# Substitutions in a minibinder against a Bacteroidota four-helix bundle protein

Target, a four-helix bundle protein from Bacteroidota: MSFKFEKLIIWQKSMDFGEKVFEISKFFPKDEMFNLTSQIRRAVDSVALNISEGSILQSKLEFQRFLGFSIRSLAEVVTCLYKSKNRNYISEEKFNLLCI

Starting binder: DDDDDDDDDDDDDDDDRRRSSSSGSHLLKPLEPQVRMVLKMLKKFKEPVEKEAKDGDDGDDDDKKLRRALLELVLSAIELLKAIFKEVLKYDD

The predicted pose of the binder on its target:
Amino acid sequence: MSFKFEKLIIWQKSMDFGEKVFEISKFFPKDEMFNLTSQIRRAVDSVALNISEGSILQSKLEFQRFLGFSIRSLAEVVTCLYKSKNRNYISEEKFNLLCI
Amino acid sequence: DDDDDDDDDDDDDDDDRRRSSSSGSHLLKPLEPQVRMVLKMLKKFKEPVEKEAKDGDDGDDDDKKLRRALLELVLSAIELLKAIFKEVLKYDD
């Protein structure tokens, strides 16, 4: 029996978004593995996890509350993206260094 | 309140009178400002990413792929956020 959230568009989009973030985070240097890389991966995973957890509670108020948690996690992902850009991990300059 | 107030008193379920704004505001108030804030952050992040994608020449295919992947990621985030809020509205009734 499939879970209700497997049919939710927002869950599907959040899983796909998580894969995109995971691929981008591979460009972060190894020194960030237990810092920025871990933070952004955990934050984006929380987006989908909160959607699925909220959807199985069968309460409109609780689902809406968990969707709020997903929104907060998305803001954390965005903050981590700003950090990665400020550190030149995903800027044109850092990309050129990787291409030696 | 309206005379017929078909909105019903619990008004919590009726939307004839526009679902009694207190009912809707109660459920959506904390989420709507958060959605607007995150959308603003994403749009502000999107502008420099679009500029870098446009200014990033064609000299290196890997550069181009990374910038396009980042832009697609930001657009995906915006679409996801909008979809989450739309889902919230489905349960508001």

None of these binders was made or assayed; all structures and binding effects are predictions.

## Y91F

In the starting binder, which serves as the baseline until a mutant outranks it, Y91 of helix 3 lies against target K60 and F63. Y91F leaves the rank essentially unchanged. Phenylalanine keeps these contacts and adds target Q64, so the hydroxyl appears dispensable.

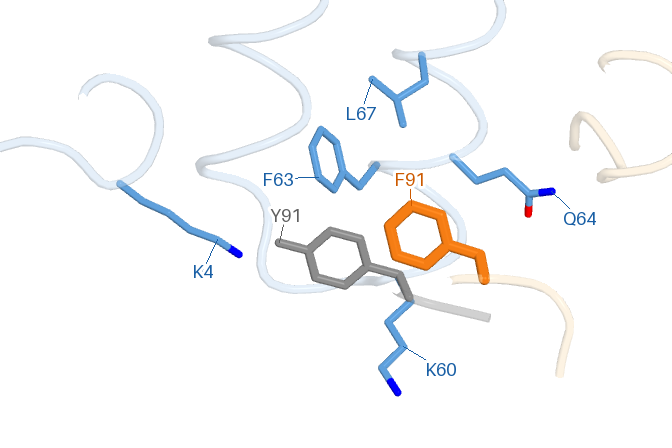
Y91F near target K60, F63 and Q64, with the old side chain gray, the new one orange and target residues blue. Here and below, any dashes link polar atoms that lie close in one sampled model; the description keeps to bonds found in a majority of the models.

## L73F+A77E+L81I

On binder helix 3, L73 touches target F17, K20, V21, I24 and L81; A77 meets target F17; and L81 meets target I71 and L74. The mutant ranks far lower, with no reliable binding pose. Burying glutamate among nonpolar residues is a plausible cause, although either leucine replacement could contribute.

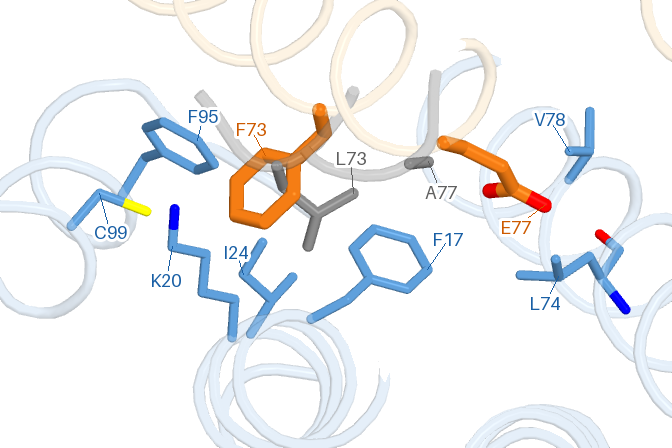
L73F and A77E near target F17, I24 and L74.

## G56K+E72D+A83S

Binder loop residue G56 grazes target E92, while in helix 3 E72 grazes target K20 and A83 rests on target K13. The predicted effect is neutral. K56 contacts E92, D72 forms a salt bridge with K20, and S83 hydrogen-bonds to K13. Competition from water may limit the value of such polar pairings.

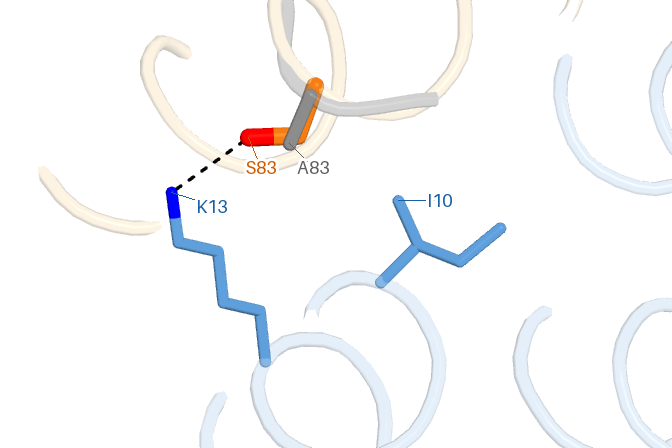
A83S beside target I10 and K13.

## F45R

F45, in binder helix 2, packs against target L81, Y82 and K85, with a backbone hydrogen bond to Y82. Arginine here is predicted to diminish binding sharply, and the complex can no longer be modelled with confidence. It probably sacrifices nonpolar packing while bringing positive charge close to K85.

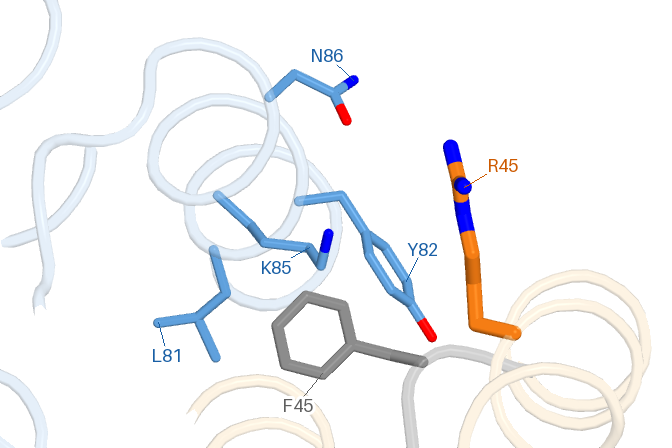
F45R beside target L81, Y82 and K85.

## E79D

Binder E79, in helix 3, only brushes target K13. With aspartate, the design ranks about level with the baseline. The shorter acid forms a salt bridge with K13, but this pairing apparently adds little.

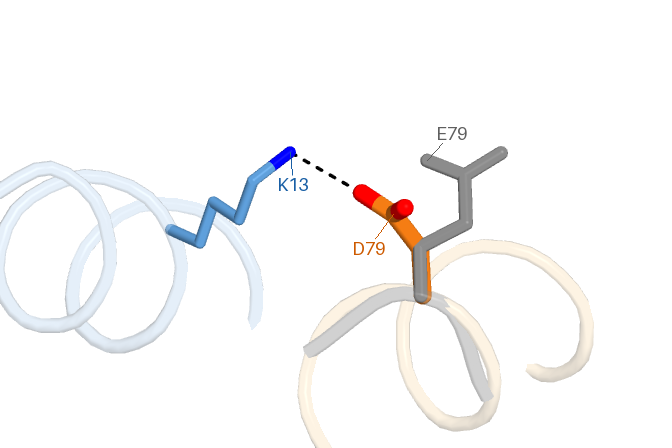
E79D beside target K13.

## L27I+L66I+L81K

Binder loop residue L27 has no stable partner. In helix 3, L66 touches target F27, I90 and F95, and L81 touches target I71 and L74. This mutant is a much poorer predicted binder and lacks a dependable pose. Lysine facing aliphatic side chains is the likeliest culprit, though it is not tested alone.

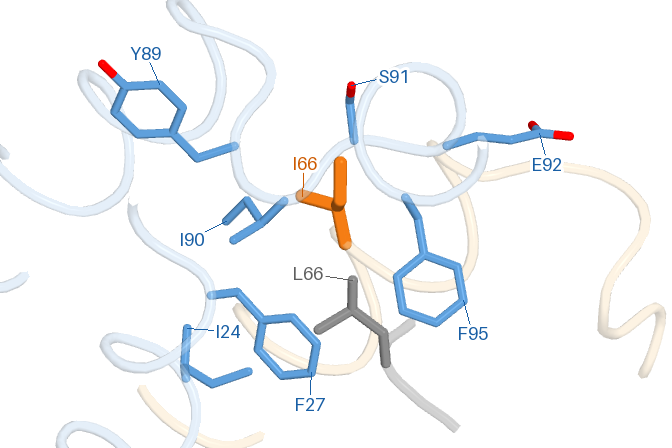
L66I, overlaid on the baseline pose, near target F27, I90 and F95.

## D62V+D63E+L80W

In binder helix 3, D62 and D63 touch target F95, with D63 near the like charge of target E92. L80 lies against target I10, K13, S14 and F17. Predicted binding hardly moves. V62 retains F95, and E63 still faces E92. W80 additionally reaches target V47, I51, S70, I71 and L74 and hydrogen-bonds to the I10 backbone. The site accommodates a large ring, but losses elsewhere, including binder L73 against F17, may offset the gain.

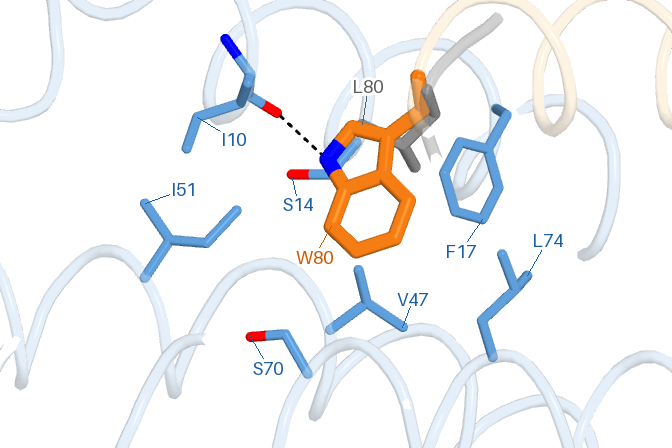
L80W among target I10, F17, V47, I51 and L74.

## L66Y

Binder L66 sits against target F27, I90 and F95. Tyrosine in its place makes no appreciable difference to the rank. It trades F95 for target I24 and hydrogen-bonds to the backbone of target Y89, apparently an even exchange.

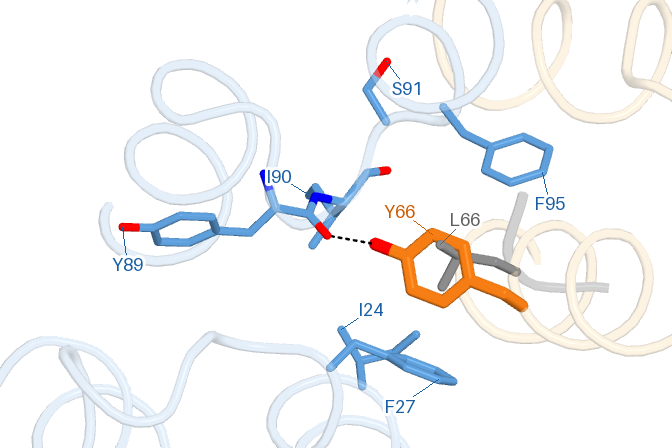
L66Y near target I24, F27, Y89 and I90.

## F45Y+E72Q+E87D

Binder F45 contacts target L81, Y82 and K85, E72 skims target K20, and E87 in helix 3 rests on target I10 and F63. The predicted effect is strongly negative. Y45 keeps its neighbors but loses the backbone hydrogen bond to Y82, Q72 disengages, and D87 only grazes I10. Weaker anchoring at 45 or 87 could be responsible.

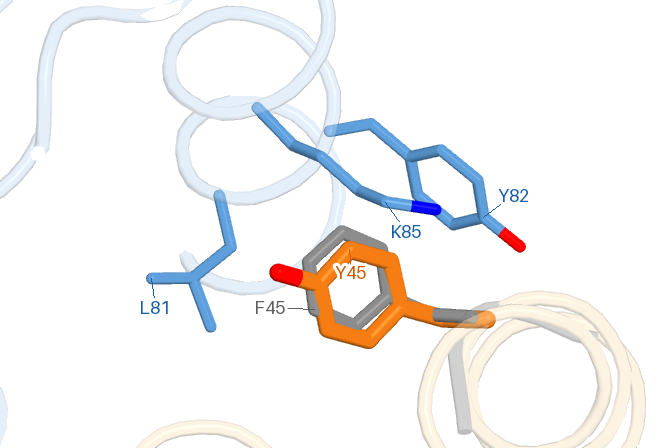
F45Y beside target L81, Y82 and K85.

## D62G

Binder D62 leans on target F95. The glycine mutant ranks much like the baseline. Both position 62 and its neighbor D63 let go of F95, suggesting that these contacts contribute little.

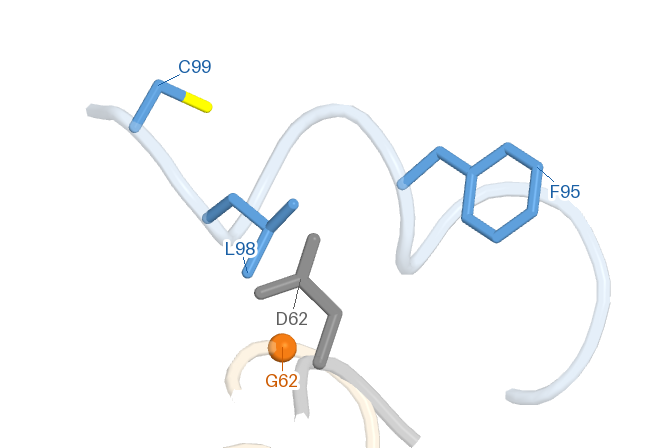
D62G near target F95, L98 and C99.

## E72S

Binder E72 makes glancing contact with target K20. Serine leaves predicted binding about the same. It too only skims K20, so an acid seems unnecessary here.

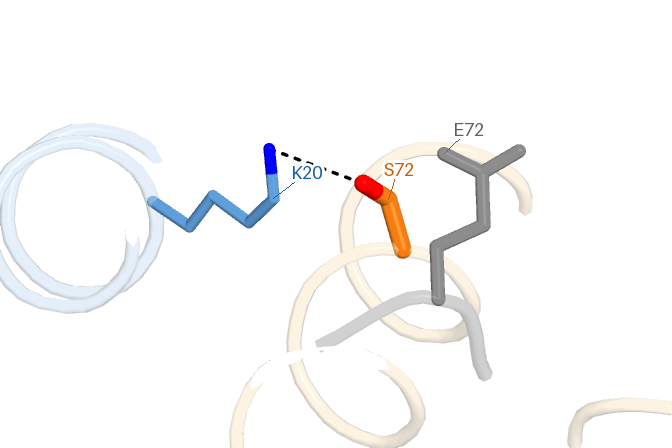
E72S beside target K20.

## F45E+D63K+E79D

Binder F45 covers target L81, Y82 and K85, D63 lies near target E92, and E79 brushes target K13. The combination ranks lower, even though E45, K63 and D79 form salt bridges with K85, E92 and K13, respectively. E79D is neutral alone, and the likeliest cost is that E45 abandons L81 and Y82: charge pairing seems a poor replacement for that packing.

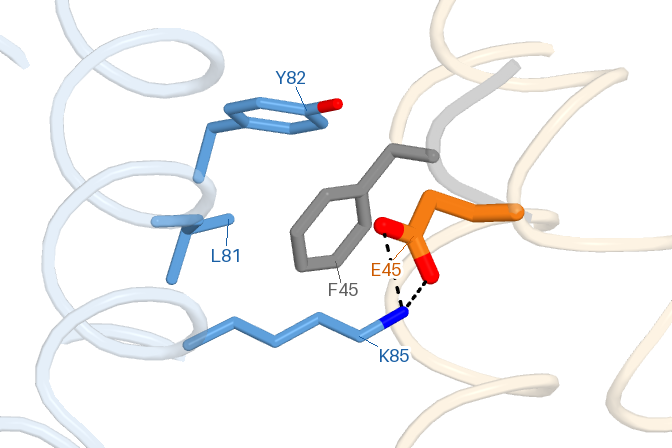
F45E beside target L81, Y82 and K85.

## L42M+F45L+S76R

In binder helix 2, L42 touches target V78 and F45 touches target L81, Y82 and K85; S76 in helix 3 meets target K20. These substitutions are predicted to diminish binding greatly, and no trustworthy pose emerges. R76 may repel K20, or the new nonpolar side chains may fit badly; the effects cannot be separated.

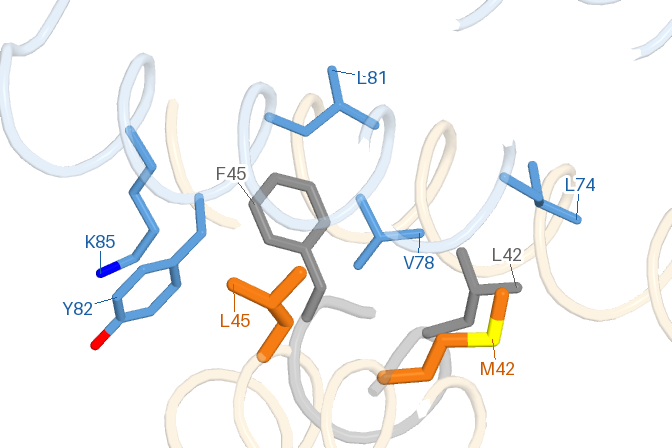
F45L and L42M near target V78, L81 and Y82.

## A77M

Binder A77 faces target F17. Methionine here gives a far poorer predicted binder. It reaches target L74 and V78 as well, but binder A83 loses target K13 and I84 loses target I51. The larger side chain may wedge the helices apart, consistent with the earlier drop of the mutant containing A77E.

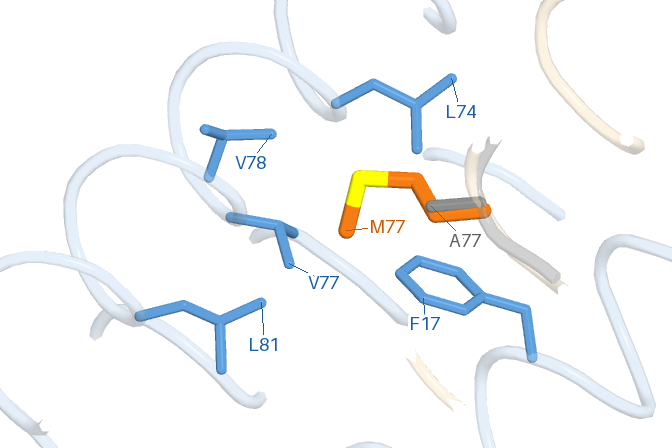
A77M among target F17, L74 and V78.

## L70Y

L70, in binder helix 3, lies against target I24 and I90. The predicted effect of tyrosine is negative. It keeps I90, leaves I24, contacts target K85 and hydrogen-bonds to target S84. The new bond may not repay the cost of fitting a bulkier, more polar group.

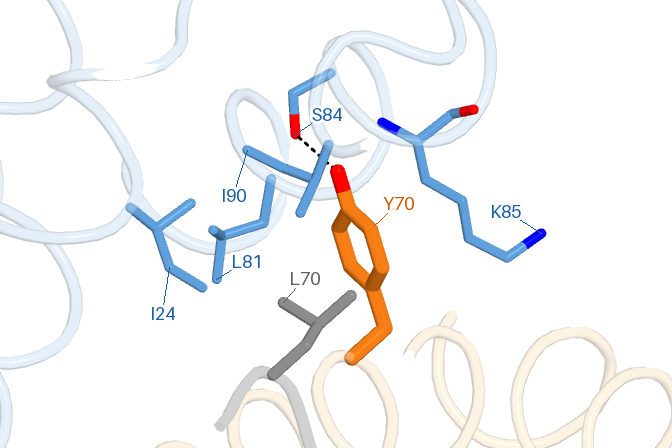
L70Y near target I24, S84, K85 and I90.

## Y91L

Binder Y91 rests on target K60 and F63. The leucine mutant ranks higher and becomes the baseline. L91 keeps these partners and adds target Q64, while binder L27 gains contact with K60 and a backbone hydrogen bond to Q64. Phenylalanine also reaches Q64 without benefit, so leucine's smaller size may be what matters, perhaps letting the binder's loop approach.

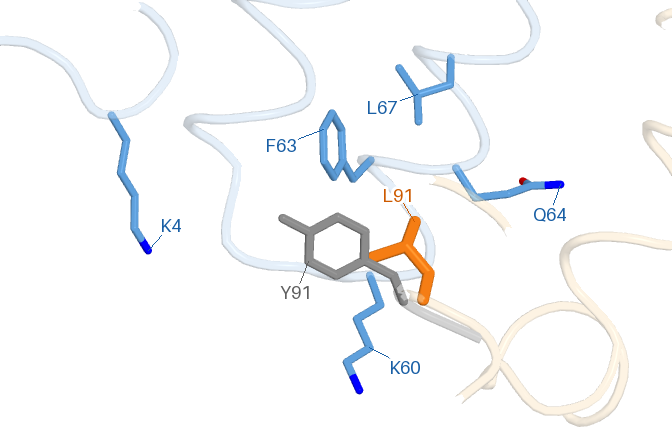
Y91L beside target K60, F63 and Q64.

## Q34E+V35Y+F45M

In binder helix 2, Q34 grazes target G68, I71 and R72, V35 touches target I71, and F45 contacts target L81, Y82 and K85. Added to Y91L, these substitutions are predicted to boost binding, and all are carried into the baseline. E34 and Y35 only skim I71, while M45 preserves the L81 and Y82 packing and the backbone hydrogen bond. Binder P30 gains target Q64 as L27 loses its contacts. Flexible, nonpolar methionine may suit the site, but no single substitution can be credited.

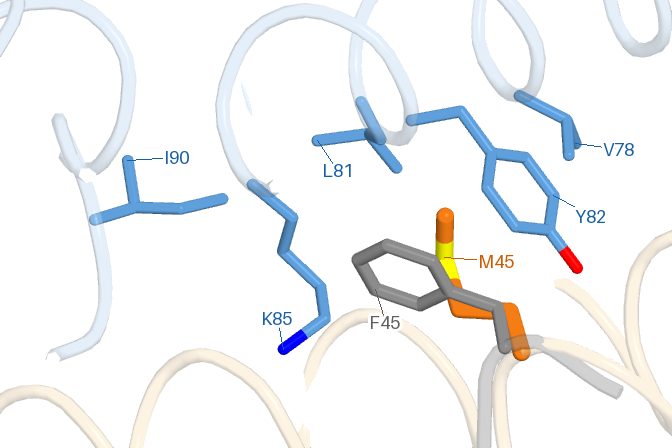
F45M beside target V78, L81 and Y82.

## D92S

Binder D92, at the end of helix 3, lightly touches target Q64. Serine leaves the rank about where it is. The contact remains marginal, as expected of a peripheral position.

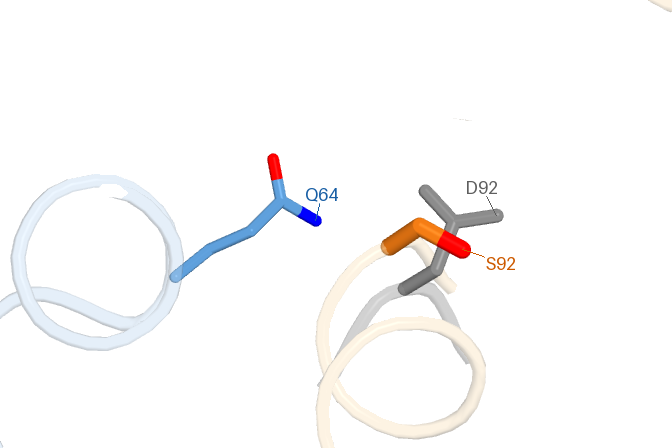
D92S beside target Q64.

## L31Q+L42T+K46Y

Binder loop residue L31 covers target G68; in helix 2, L42 touches target V78 and K46 has no lasting partner. The mutant is a poorer predicted binder. Q31 disengages, T42 still meets V78, Y46 finds no partner, and binder E52 loses its salt bridge to target K85. Replacing leucines with polar residues probably weakens the packing.

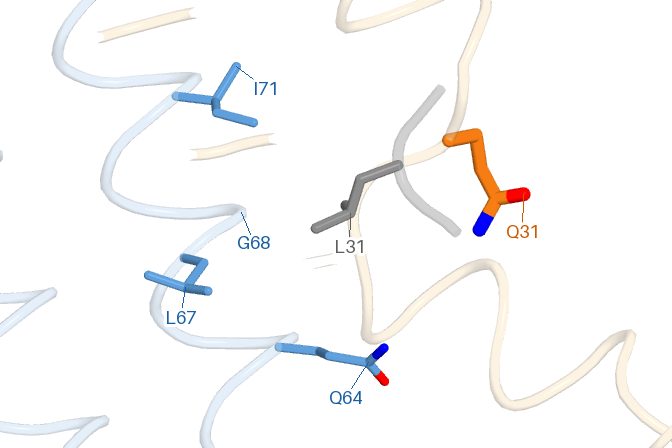
L31Q near target Q64, G68 and I71.

## What the target asks of a binder

The best design carries Q34E+V35Y+F45M+Y91L and ranks far above the start, with a confidently modelled interface.

Final binder: DDDDDDDDDDDDDDDDRRRSSSSGSHLLKPLEPEYRMVLKMLKKMKEPVEKEAKDGDDGDDDDKKLRRALLELVLSAIELLKAIFKEVLKLDD

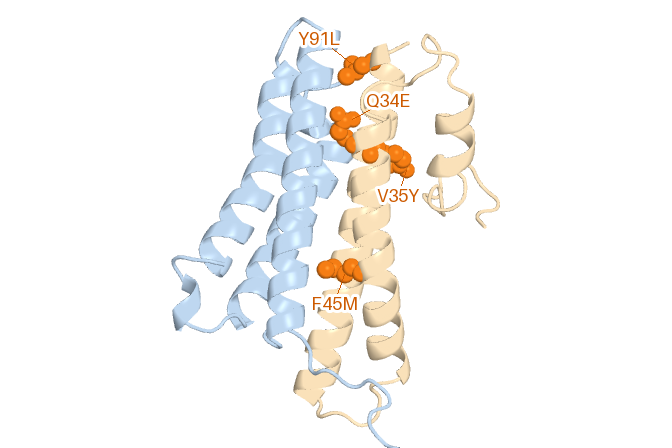
The final complex, with the target pale blue, the binder pale orange and substituted side chains as orange spheres.

The predictions favor a largely nonpolar face built from binder helices 2 and 3. Binder L66, L70 and L73 cover the region around target F27, I90 and I24, while L80, L81 and I84 cover I10, F17, I71 and L74. Binder V38, M41 and L42 line the target helix bearing A75 and V78, and loop residue L31 covers G68.

Shape matters within this face. Binder position 77 favors small alanine against target F17. Position 45 favors methionine or phenylalanine against target L81 and Y82, with the backbone hydrogen bond intact. At 91, leucine outranks the aromatic residues tried beside target K60 and F63. Larger rings are tolerated at 66 and 80, without predicted gain.

The changes to avoid are charge at 45, bulk at 77, tyrosine at 70 and, less certainly, polar replacements for leucines 31, 42 and 81. Binder positions 62, 72, 79 and 92 are permissive, and added salt bridges bring no evident predicted benefit.